# Side-chain substitutions in a minibinder against a KaiC-like protein

The target was a KaiC-like domain-containing protein from Halobacteriales.

Target sequence: MQSVIDRLDGVTTLLLCGSCARTDELCGRLLAEGGAAGRTVLWVSFGQSPSECLDDTVAADADRAVLAVGTTPAGERDDDVTVEVISTPSDLAALGIKLSQFIAETDGELTVCFDSLTELLGHVAVETAYEFLHTVTRQCYLADARAHFHLDPAAHDVQTVASITSLCDARVDLDSTPPVRVRNDR

Starting minibinder sequence: SLEELKEAVREIVESGGSEKDIIEYAETFSGPENLIVYNAAIRFKKLKLTAEELLDFMDEEAEFYA

In silico complex, binder last:
């Protein structure tokens, strides 16, 4: 695992493929990365309740925010977590505005977990998702905001996965060979 | 070879071709060349790249899939 993390040094945007336990461990490690003070973790979650996102306590020392897409928050939650809801999963304009606000308004380090692109592609055409991701990944790069995007490559055709891969600085698939690919000079 | 792919794509773009013409060219391949050329077509359509910018992207794609 440490060799994978070392390969990701300097990577701003990451496509994180698969859903095995090692992938979940890497996700937790990426969310824990950064300084102790003045950092924010933003979780963009399709179909999960904010309480399910909060069960991952790896980033407990950061300011935590959840952008819940296509679900309504239920039950009690910790008041120290910011929760915003986008009720319509296909409303990428609303989602993009909220992401842009977090990226622009966070004073310290920002780490984004986008879970998942596979869920997003259940609601919008690939072309629409591509344009959205190009905008978001460019914003992350310009703001030095680290982001990883979950994708199940088995759920999509090879061209779709390749097109999305082309928008990110790196791709990790722990079940493939090589498991890590990093683009030059992003 | 990558230089052959780049020359074909350059010719399509400089003759006024569209992303559909580039995709048609990509479909003549079944390996990594398909993905390199297909991704070039998508970027050409969505990002309005110059021919030179598109060929630079193709270099990056080829290196990534190497």
């Amino acid at each position: 695992m440490q060799s994978v993390i070392d390969r990701l040094d300097g990577v701003t945007t990451l496509l994180l493929c698969g859903s095995c336990a090692r992938t979940d461990e890497l996700c937790g490690r990426l969310l824990a990365e950064g300084g102790a003070a003045g950092r924010t973790v933003l979780w963009v979650s399709f179909g999960q309740s904010p309480s399910e996102c909060l069960d991952d306590t790896v980033a407990a020392d950061a300011d935590r925010a959840v952008l819940a897409v296509g679900t309504t928050p239920a039950g009690e939650r910790d008041d120290d977590v910011t929760v915003e809801v986008i009720s319509t999963p296909s409303d990428l304009a609303a989602l993009g505005i909220k992401l842009s606000q977090f990226i622009a308004e966070t004073d310290g380090e920002l780490t984004v977990c986008f879970d998942s692109l596979t869920e997003l592609l259940g609601h919008v055409a690939v072309e629409t998702a591509y344009e959205f991701l190009h905008t978001v990944t460019r914003q992350c790069y310009l703001a030095d905001a680290r982001a990883h995007f979950h994708l199940d490559p088995a759920a999509h055709d090879v061209q779709t996965v390749a097109s999305i891969t082309s928008l990110c600085d790196a791709r990790v698939d722990l079940d493939s060979t090589p498991p890590v690919r990093v683009r030059n000079d992003r | 070879s990558l230089e052959e792919l780049k020359e074909a794509v350059r010719e399509i773009v400089e003759s006024g071709g569209s992303e559909k013409d580039i995709i048609e060219y990509a479909e003549t391949f079944s390996g990594p060349e398909n993905l390199i050329v297909y991704n070039a077509a998508i970027r050409f359509k969505k990002l309005k790249l110059t021919a030179e910018e598109l060929l630079d992207f193709m270099d990056e794609e080829a290196e990534f899939y190497a």

Every structure and binding outcome described here was predicted by computation, not measured.

## 1. N39R+Y65A+A66N

N39R+Y65A+A66N was predicted to be deleterious relative to the starting design, which remained the current lead. Asn39, in binder helix 3, had hydrogen-bonded to target Ser163 and to the backbone of Ala162 and Ser163. At the binder's C-terminus, Tyr65 had grazed the target and Ala66 had made a backbone hydrogen bond to target Arg181. Arginine may have been too long for such a close polar fit, but the candidate could not be docked reliably, leaving the cause uncertain.

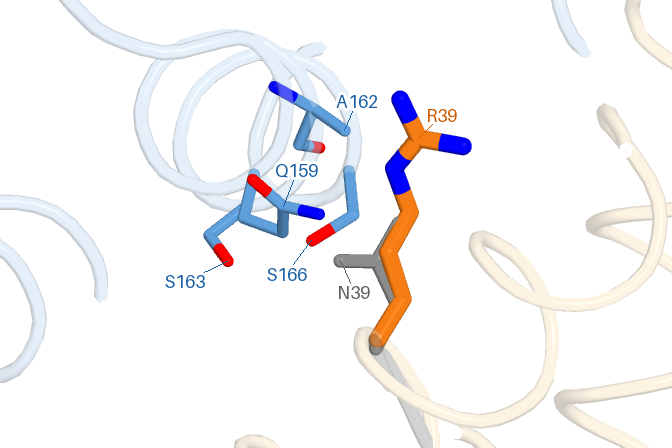
N39R overlaid on the earlier design's pose near target Gln159, Ala162, Ser163 and Ser166, with the old side chain gray, the new one orange and target residues blue. Here and below, any dashes link polar atoms that lie close in one sampled model; only those that persist from model to model count as bonds in the text.

## 2. Y38E+F57Y+F64Y

Y38E+F57Y+F64Y was expected to reduce affinity and was set aside. In the current lead, binder Tyr38 lay against target Gln159. In helix 4, Phe57 touched target Ser166, and Phe64 rested on target Thr165, Arg181 and Arg183. The substitutions made all three positions more polar, which could have made them costlier to bury, although no dependable complex emerged to show this.

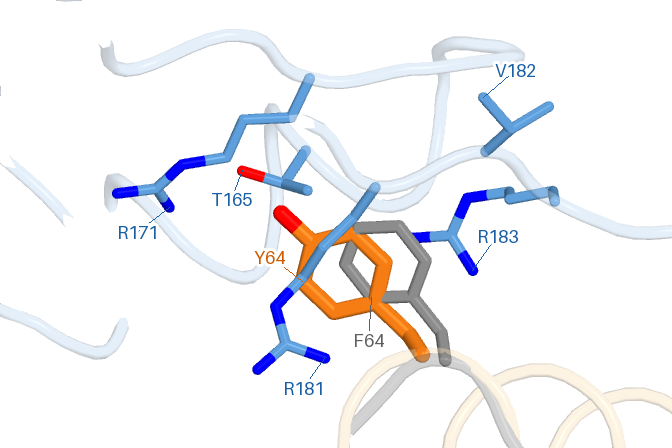
F64Y overlaid on the earlier design's pose, with target Thr165, Arg171, Arg181, Val182 and Arg183.

## 3. E19Y+N34D

For E19Y+N34D, the prediction was deleterious, and the starting design was kept. Glu19, in binder helix 2, had no persistent target contact, while Asn34, in helix 3, hydrogen-bonded to target Gln159. Aspartate can accept such a bond but cannot donate one. The candidate's placement was too uncertain to reveal whether that mattered.

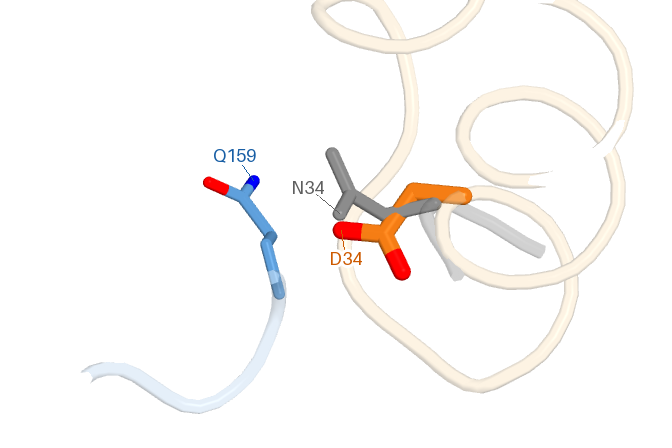
N34D with target Gln159.

## 4. I23L+K46V

I23L+K46V was expected to enhance affinity greatly and became the current lead. Binder position 23, in helix 2, stayed off the interface. In helix 3, Lys46 had lain across target Glu127, Tyr130 and Glu131, forming a salt bridge with Glu131. Valine kept the packing without the salt bridge. Nearby, binder Arg43 gave up a hydrogen bond to the target's Ser166 backbone and settled against Tyr130, while binder Lys45 gained packing with target Glu127.

A compact nonpolar side chain may have suited this patch better than a flexible lysine, since exposed salt bridges often contribute little. Leu23 could also have helped through the binder's fold, and the two effects were not separated.

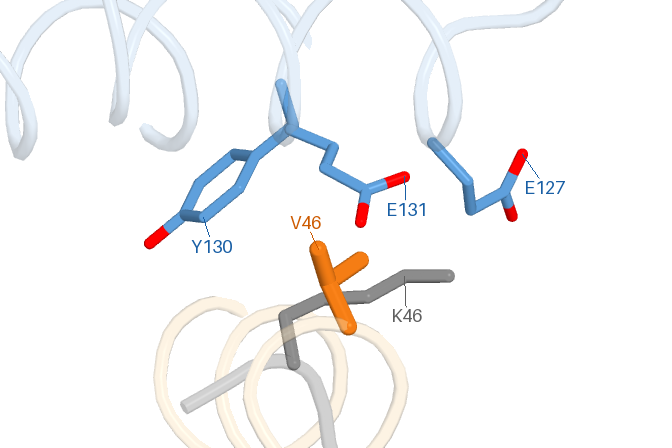
K46V with target Glu127, Tyr130 and Glu131.

## 5. L35Q+E63L

A large reduction in affinity was predicted for L35Q+E63L, so it was rejected. Leu35, in binder helix 3, had covered target Val158, Gln159 and Ala162, whereas glutamine retained only Ala162. In helix 4, leucine lost the faint contact that Glu63 had made with target Asn184. The likelier cost was placing a polar amide on a largely nonpolar patch.

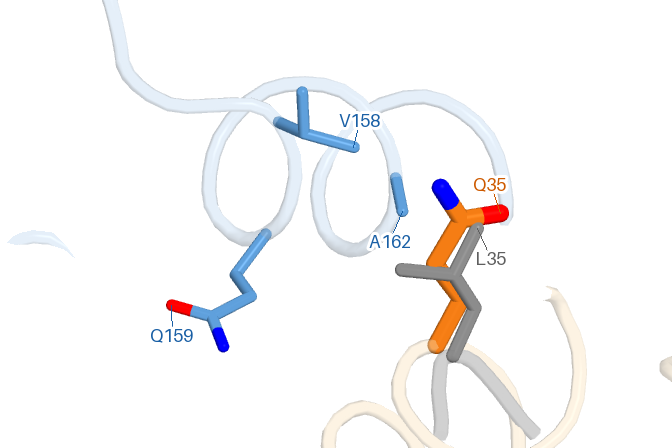
L35Q with target Val158, Gln159 and Ala162.

## 6. L35F+E60R

L35F+E60R was predicted to be deleterious and was not retained. Binder Phe35 reached target Val158 but lost leucine's contacts with Gln159 and Ala162, suggesting that shape mattered as well as hydrophobicity. Position 60, in helix 4, only brushed target Arg183 before and after, although the substitution put a positive charge near that arginine.

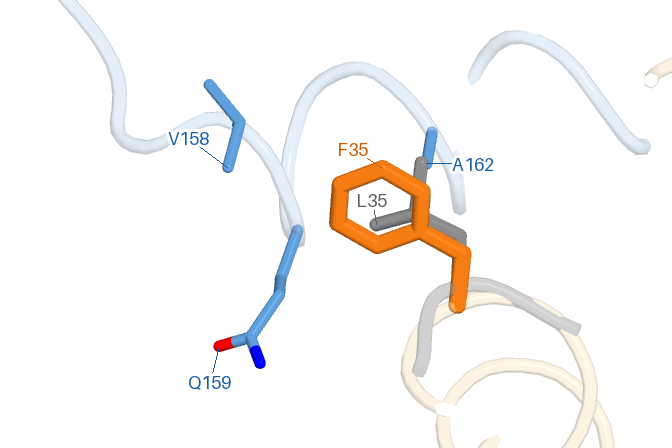
L35F with target Val158, Gln159 and Ala162.

## 7. E61I+F64Y

E61I+F64Y was expected to reduce affinity sharply, leaving the current lead in place. Binder Ile61 preserved the contact with target Ser166 but could not replace the salt bridge from Glu61 to target Arg183. Tyr64 kept phenylalanine's contacts and added others, including hydrogen bonds to the target backbone at Cys168, Asp169 and Ala170.

Elsewhere in the binder, Glu60 took over the pairing with target Arg183, Arg43 came close to that like charge, and Asn39 shifted from target Ser163 toward Ser166. This rearrangement may have outweighed the tyrosine's new bonds.

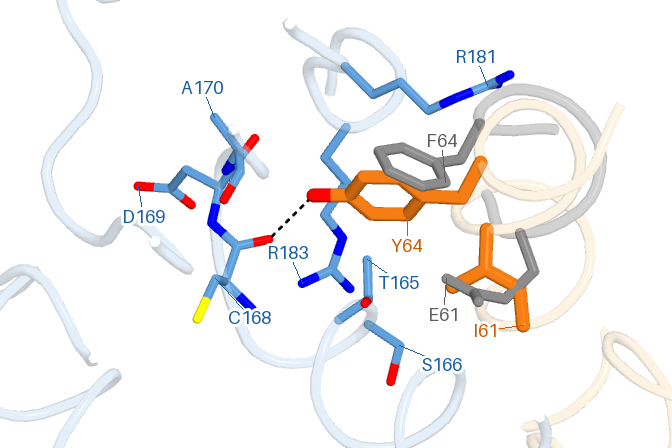
F64Y and E61I with target Thr165, Ser166, Cys168, Asp169, Ala170, Arg181 and Arg183.

## 8. K20L+A41G+K45Y

K20L+A41G+K45Y was predicted to be strongly deleterious and was discarded. Binder Lys20 and Ala41 had no lasting target contacts, while Lys45 had leaned on target Glu127 and formed a salt bridge with it. Tyrosine removed that charge, and glycine in the middle of helix 3 may have destabilized the main binding helix. Without a trustworthy model of the complex, no single substitution could be blamed.

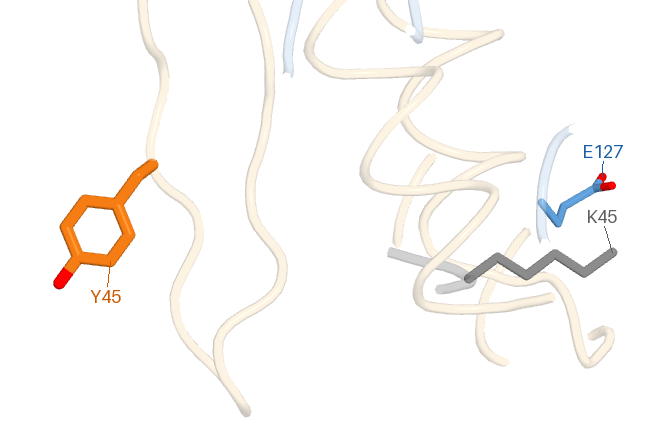
K45Y overlaid on the earlier design's pose, with target Glu127.

## 9. R43M+F64Y

Affinity was expected to fall steeply with R43M+F64Y, and the current lead stood. Binder Arg43 had both lain against target Tyr130 and hydrogen-bonded to it; methionine kept only the packing. Tyr64 still rested on target Thr165, Arg181 and Arg183, but the backbone hydrogen bond to Arg181 disappeared, and the extra bonds of candidate 7 did not recur. Either polar loss could have contributed.

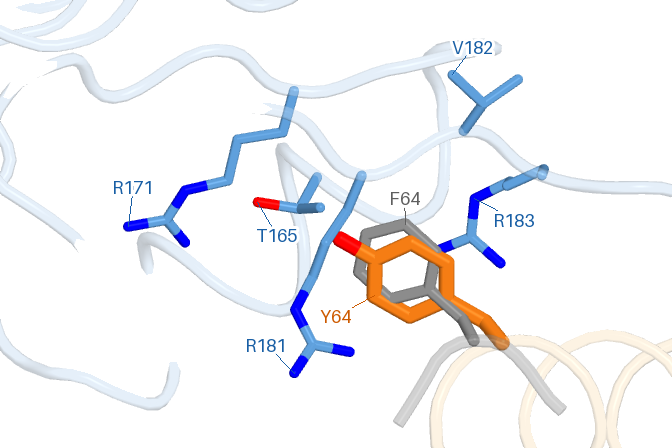
F64Y with target Thr165, Arg171, Arg181, Val182 and Arg183.

## 10. L47Q+F57S

L47Q+F57S was predicted to be deleterious and was dropped. Binder Gln47, in helix 3, kept leucine's contact with target His134 and added a hydrogen bond to it. Ser57 no longer reached target Ser166, and binder Asn39 moved toward Ser166, losing its backbone bonds to Ala162 and Ser163. The new bond to the histidine apparently did not compensate for these changes or for the loss of nonpolar bulk.

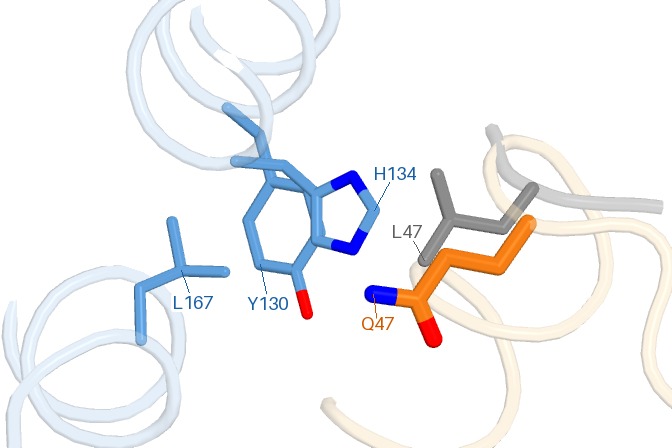
L47Q with target Tyr130, His134 and Leu167.

## 11. E27K+F44W

E27K+F44W was predicted to be beneficial, and this candidate became the current lead. Neither binder position, 27 in helix 2 or 44 in helix 3, made steady contact with the target before or after. The only gain at the interface was between binder Leu47 and target Tyr130. An indirect effect on helix packing or overall charge was possible, but the contacts did not clearly explain the result.

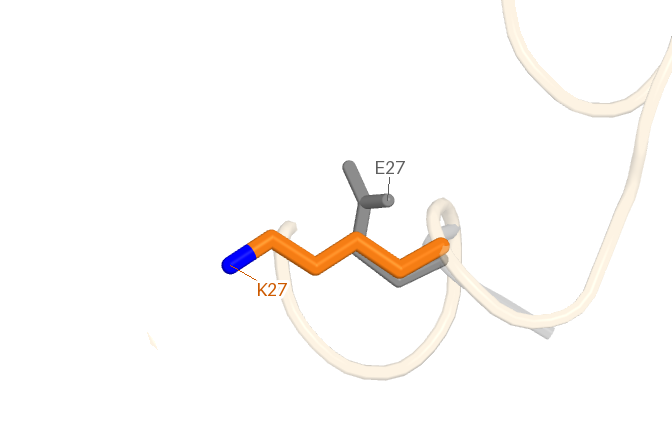
E27K, with no target residue near enough to be drawn.

## 12. R43M+L47T+E60Y

R43M+L47T+E60Y was expected to reduce affinity substantially and was not carried forward. Binder Arg43 and Leu47 had both engaged target Tyr130, but Met43 and Thr47 touched only His134. Binder Val46 also lost target Glu127, and Asn39 lost its bond to the target's Ser163 side chain. Tyr60 gained contacts with target Arg183 and Arg186, which seemingly could not offset the weaker coverage of Tyr130.

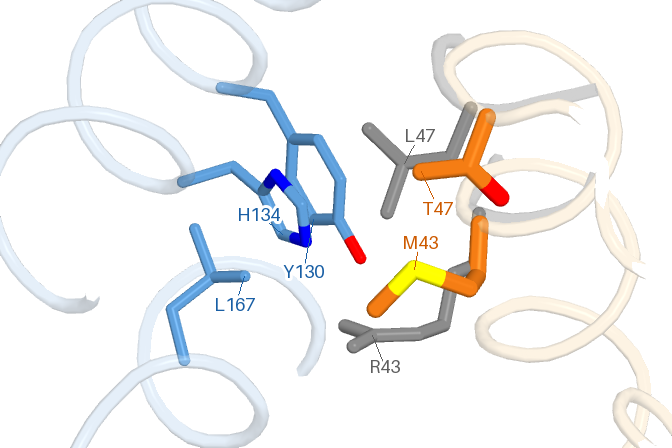
R43M and L47T with target Tyr130, His134 and Leu167.

## 13. Y38R+E60H

The prediction for Y38R+E60H was neutral, so the current lead was unchanged. Binder Arg38 lay against target Gln159 as tyrosine had, and His60, like glutamate, only skimmed target Arg183. Binder Asn34 lost its bond to Gln159, and Leu35 lost target Val158 and Gln159. Meanwhile, binder Ile42 and Glu61 gained contacts with target Ser163 and Ser166, respectively. The gains and losses may have balanced.

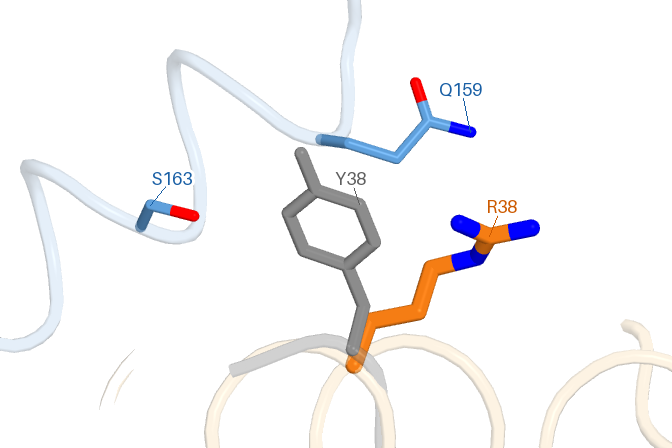
Y38R with target Gln159 and Ser163.

## 14. E19Y+N34D+K45Y

E19Y+N34D+K45Y was expected to enhance affinity and was adopted as the current lead. Binder Tyr19 brought helix 2 into the interface, lying against target Glu127 and hydrogen-bonding to it. Tyr45 kept lysine's packing with the same glutamate without the salt bridge, and Asp34 preserved the bond to target Gln159. Binder Ile42 gained target Val126 and Glu127, and Tyr38 gained Ser163. Binder Phe57 lost target Ser166, and Asn39 lost its bond to the Ser163 side chain.

The tyrosines plausibly enclosed Glu127 while supplying a hydroxyl partner for its carboxylate. All three substitutions had appeared in candidates 3 or 8, which were predicted to be deleterious, so their value seemed to depend on the accompanying sequence.

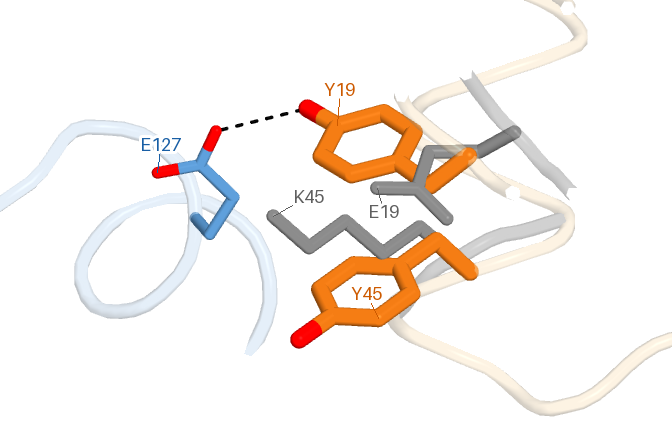
K45Y and E19Y with target Glu127.

## 15. L35N+N39L

L35N+N39L was predicted to be highly deleterious and was rejected. Binder Asn35 only grazed target Val158 and Gln159. Leu39 touched target Ala162 and Ser163, but its side chain could not hydrogen-bond to their backbone. Binder Tyr19 and Asp34 also lost their bonds to target Glu127 and Gln159, although helix 4 gained some contacts. Exchanging the polar and nonpolar positions probably mismatched both sites.

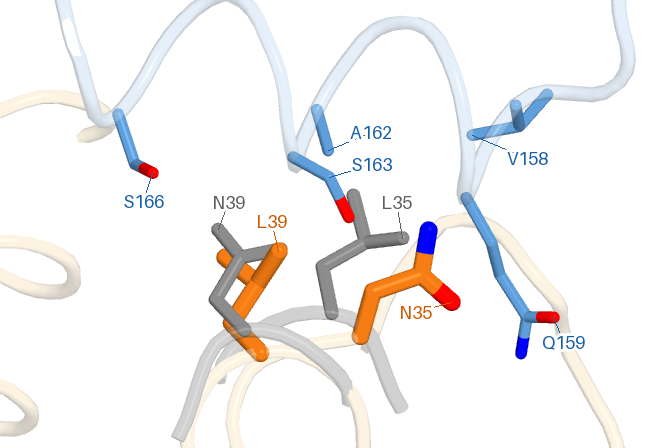
N39L and L35N with target Val158, Gln159, Ala162, Ser163 and Ser166.

## 16. L35N+I42T

With L35N+I42T, a marked reduction in affinity was expected, and the current lead was kept. Binder Asn35 made only a glancing contact with target Ala162. Ile42 had spanned target Val126, Glu127, Tyr130 and Ser163; the smaller threonine gained a hydrogen bond to Ser163 but lost Val126 and Glu127. Binder Tyr19 lost its packing with target Glu127, and Asp34 its bond to Gln159. Reduced nonpolar coverage along helix 3 was the likely cause.

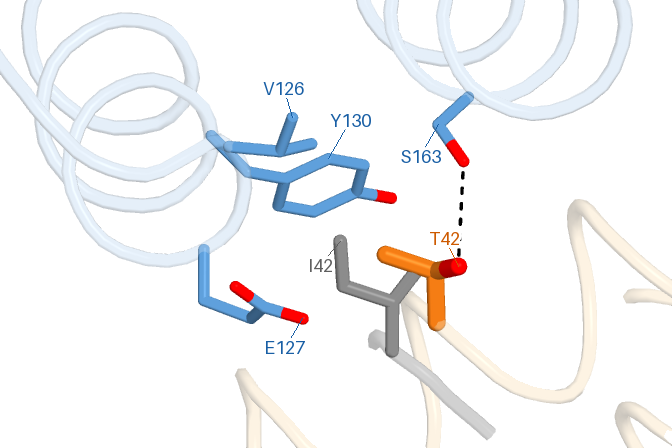
I42T with target Val126, Glu127, Tyr130 and Ser163.

## The final design and what the predictions favored

Candidate 14 was the best design, combining E19Y+I23L+E27K+N34D+F44W+K45Y+K46V. Its interface was modelled with confidence, and it was expected to have much higher affinity than the starting design.

Final sequence: SLEELKEAVREIVESGGSYKDILEYAKTFSGPEDLIVYNAAIRWYVLKLTAEELLDFMDEEAEFYA

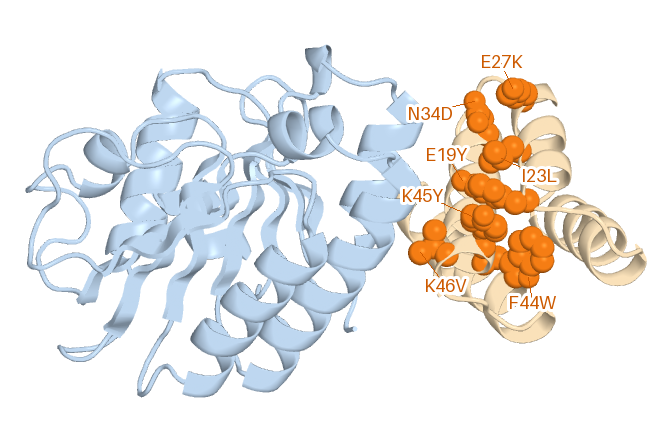
The final complex, with the target pale blue, the binder pale orange and the side chains that differ from the start shown as orange spheres.

Binder helix 3 carried most of the interface. The predictions favored aliphatic side chains along it: Leu35 over target Val158, Gln159 and Ala162, and Ile42, Val46 and Leu47 around target Tyr130. Among these, they favored polar groups with specific partners: Asn39 for the target backbone at Ala162 and Ser163, Arg43 for Tyr130, and a hydrogen-bonding residue at binder position 34 for Gln159. Target Glu127 was well served by binder Tyr19 and Tyr45 together, while position 38 appeared to tolerate tyrosine or arginine. In helix 4, the predictions favored Glu61 opposite target Arg183, and Phe64 against target Thr165, Arg181 and Arg183.

Because substitutions were always made in groups, these preferences remained inferences. The predictions consistently disfavored candidates with a polar or aromatic residue at binder position 35, a replacement for Asn39 or Arg43, or tyrosine at position 64. They also argued against trading nonpolar bulk at binder positions 42 and 47 for small or polar side chains, even when a new hydrogen bond formed.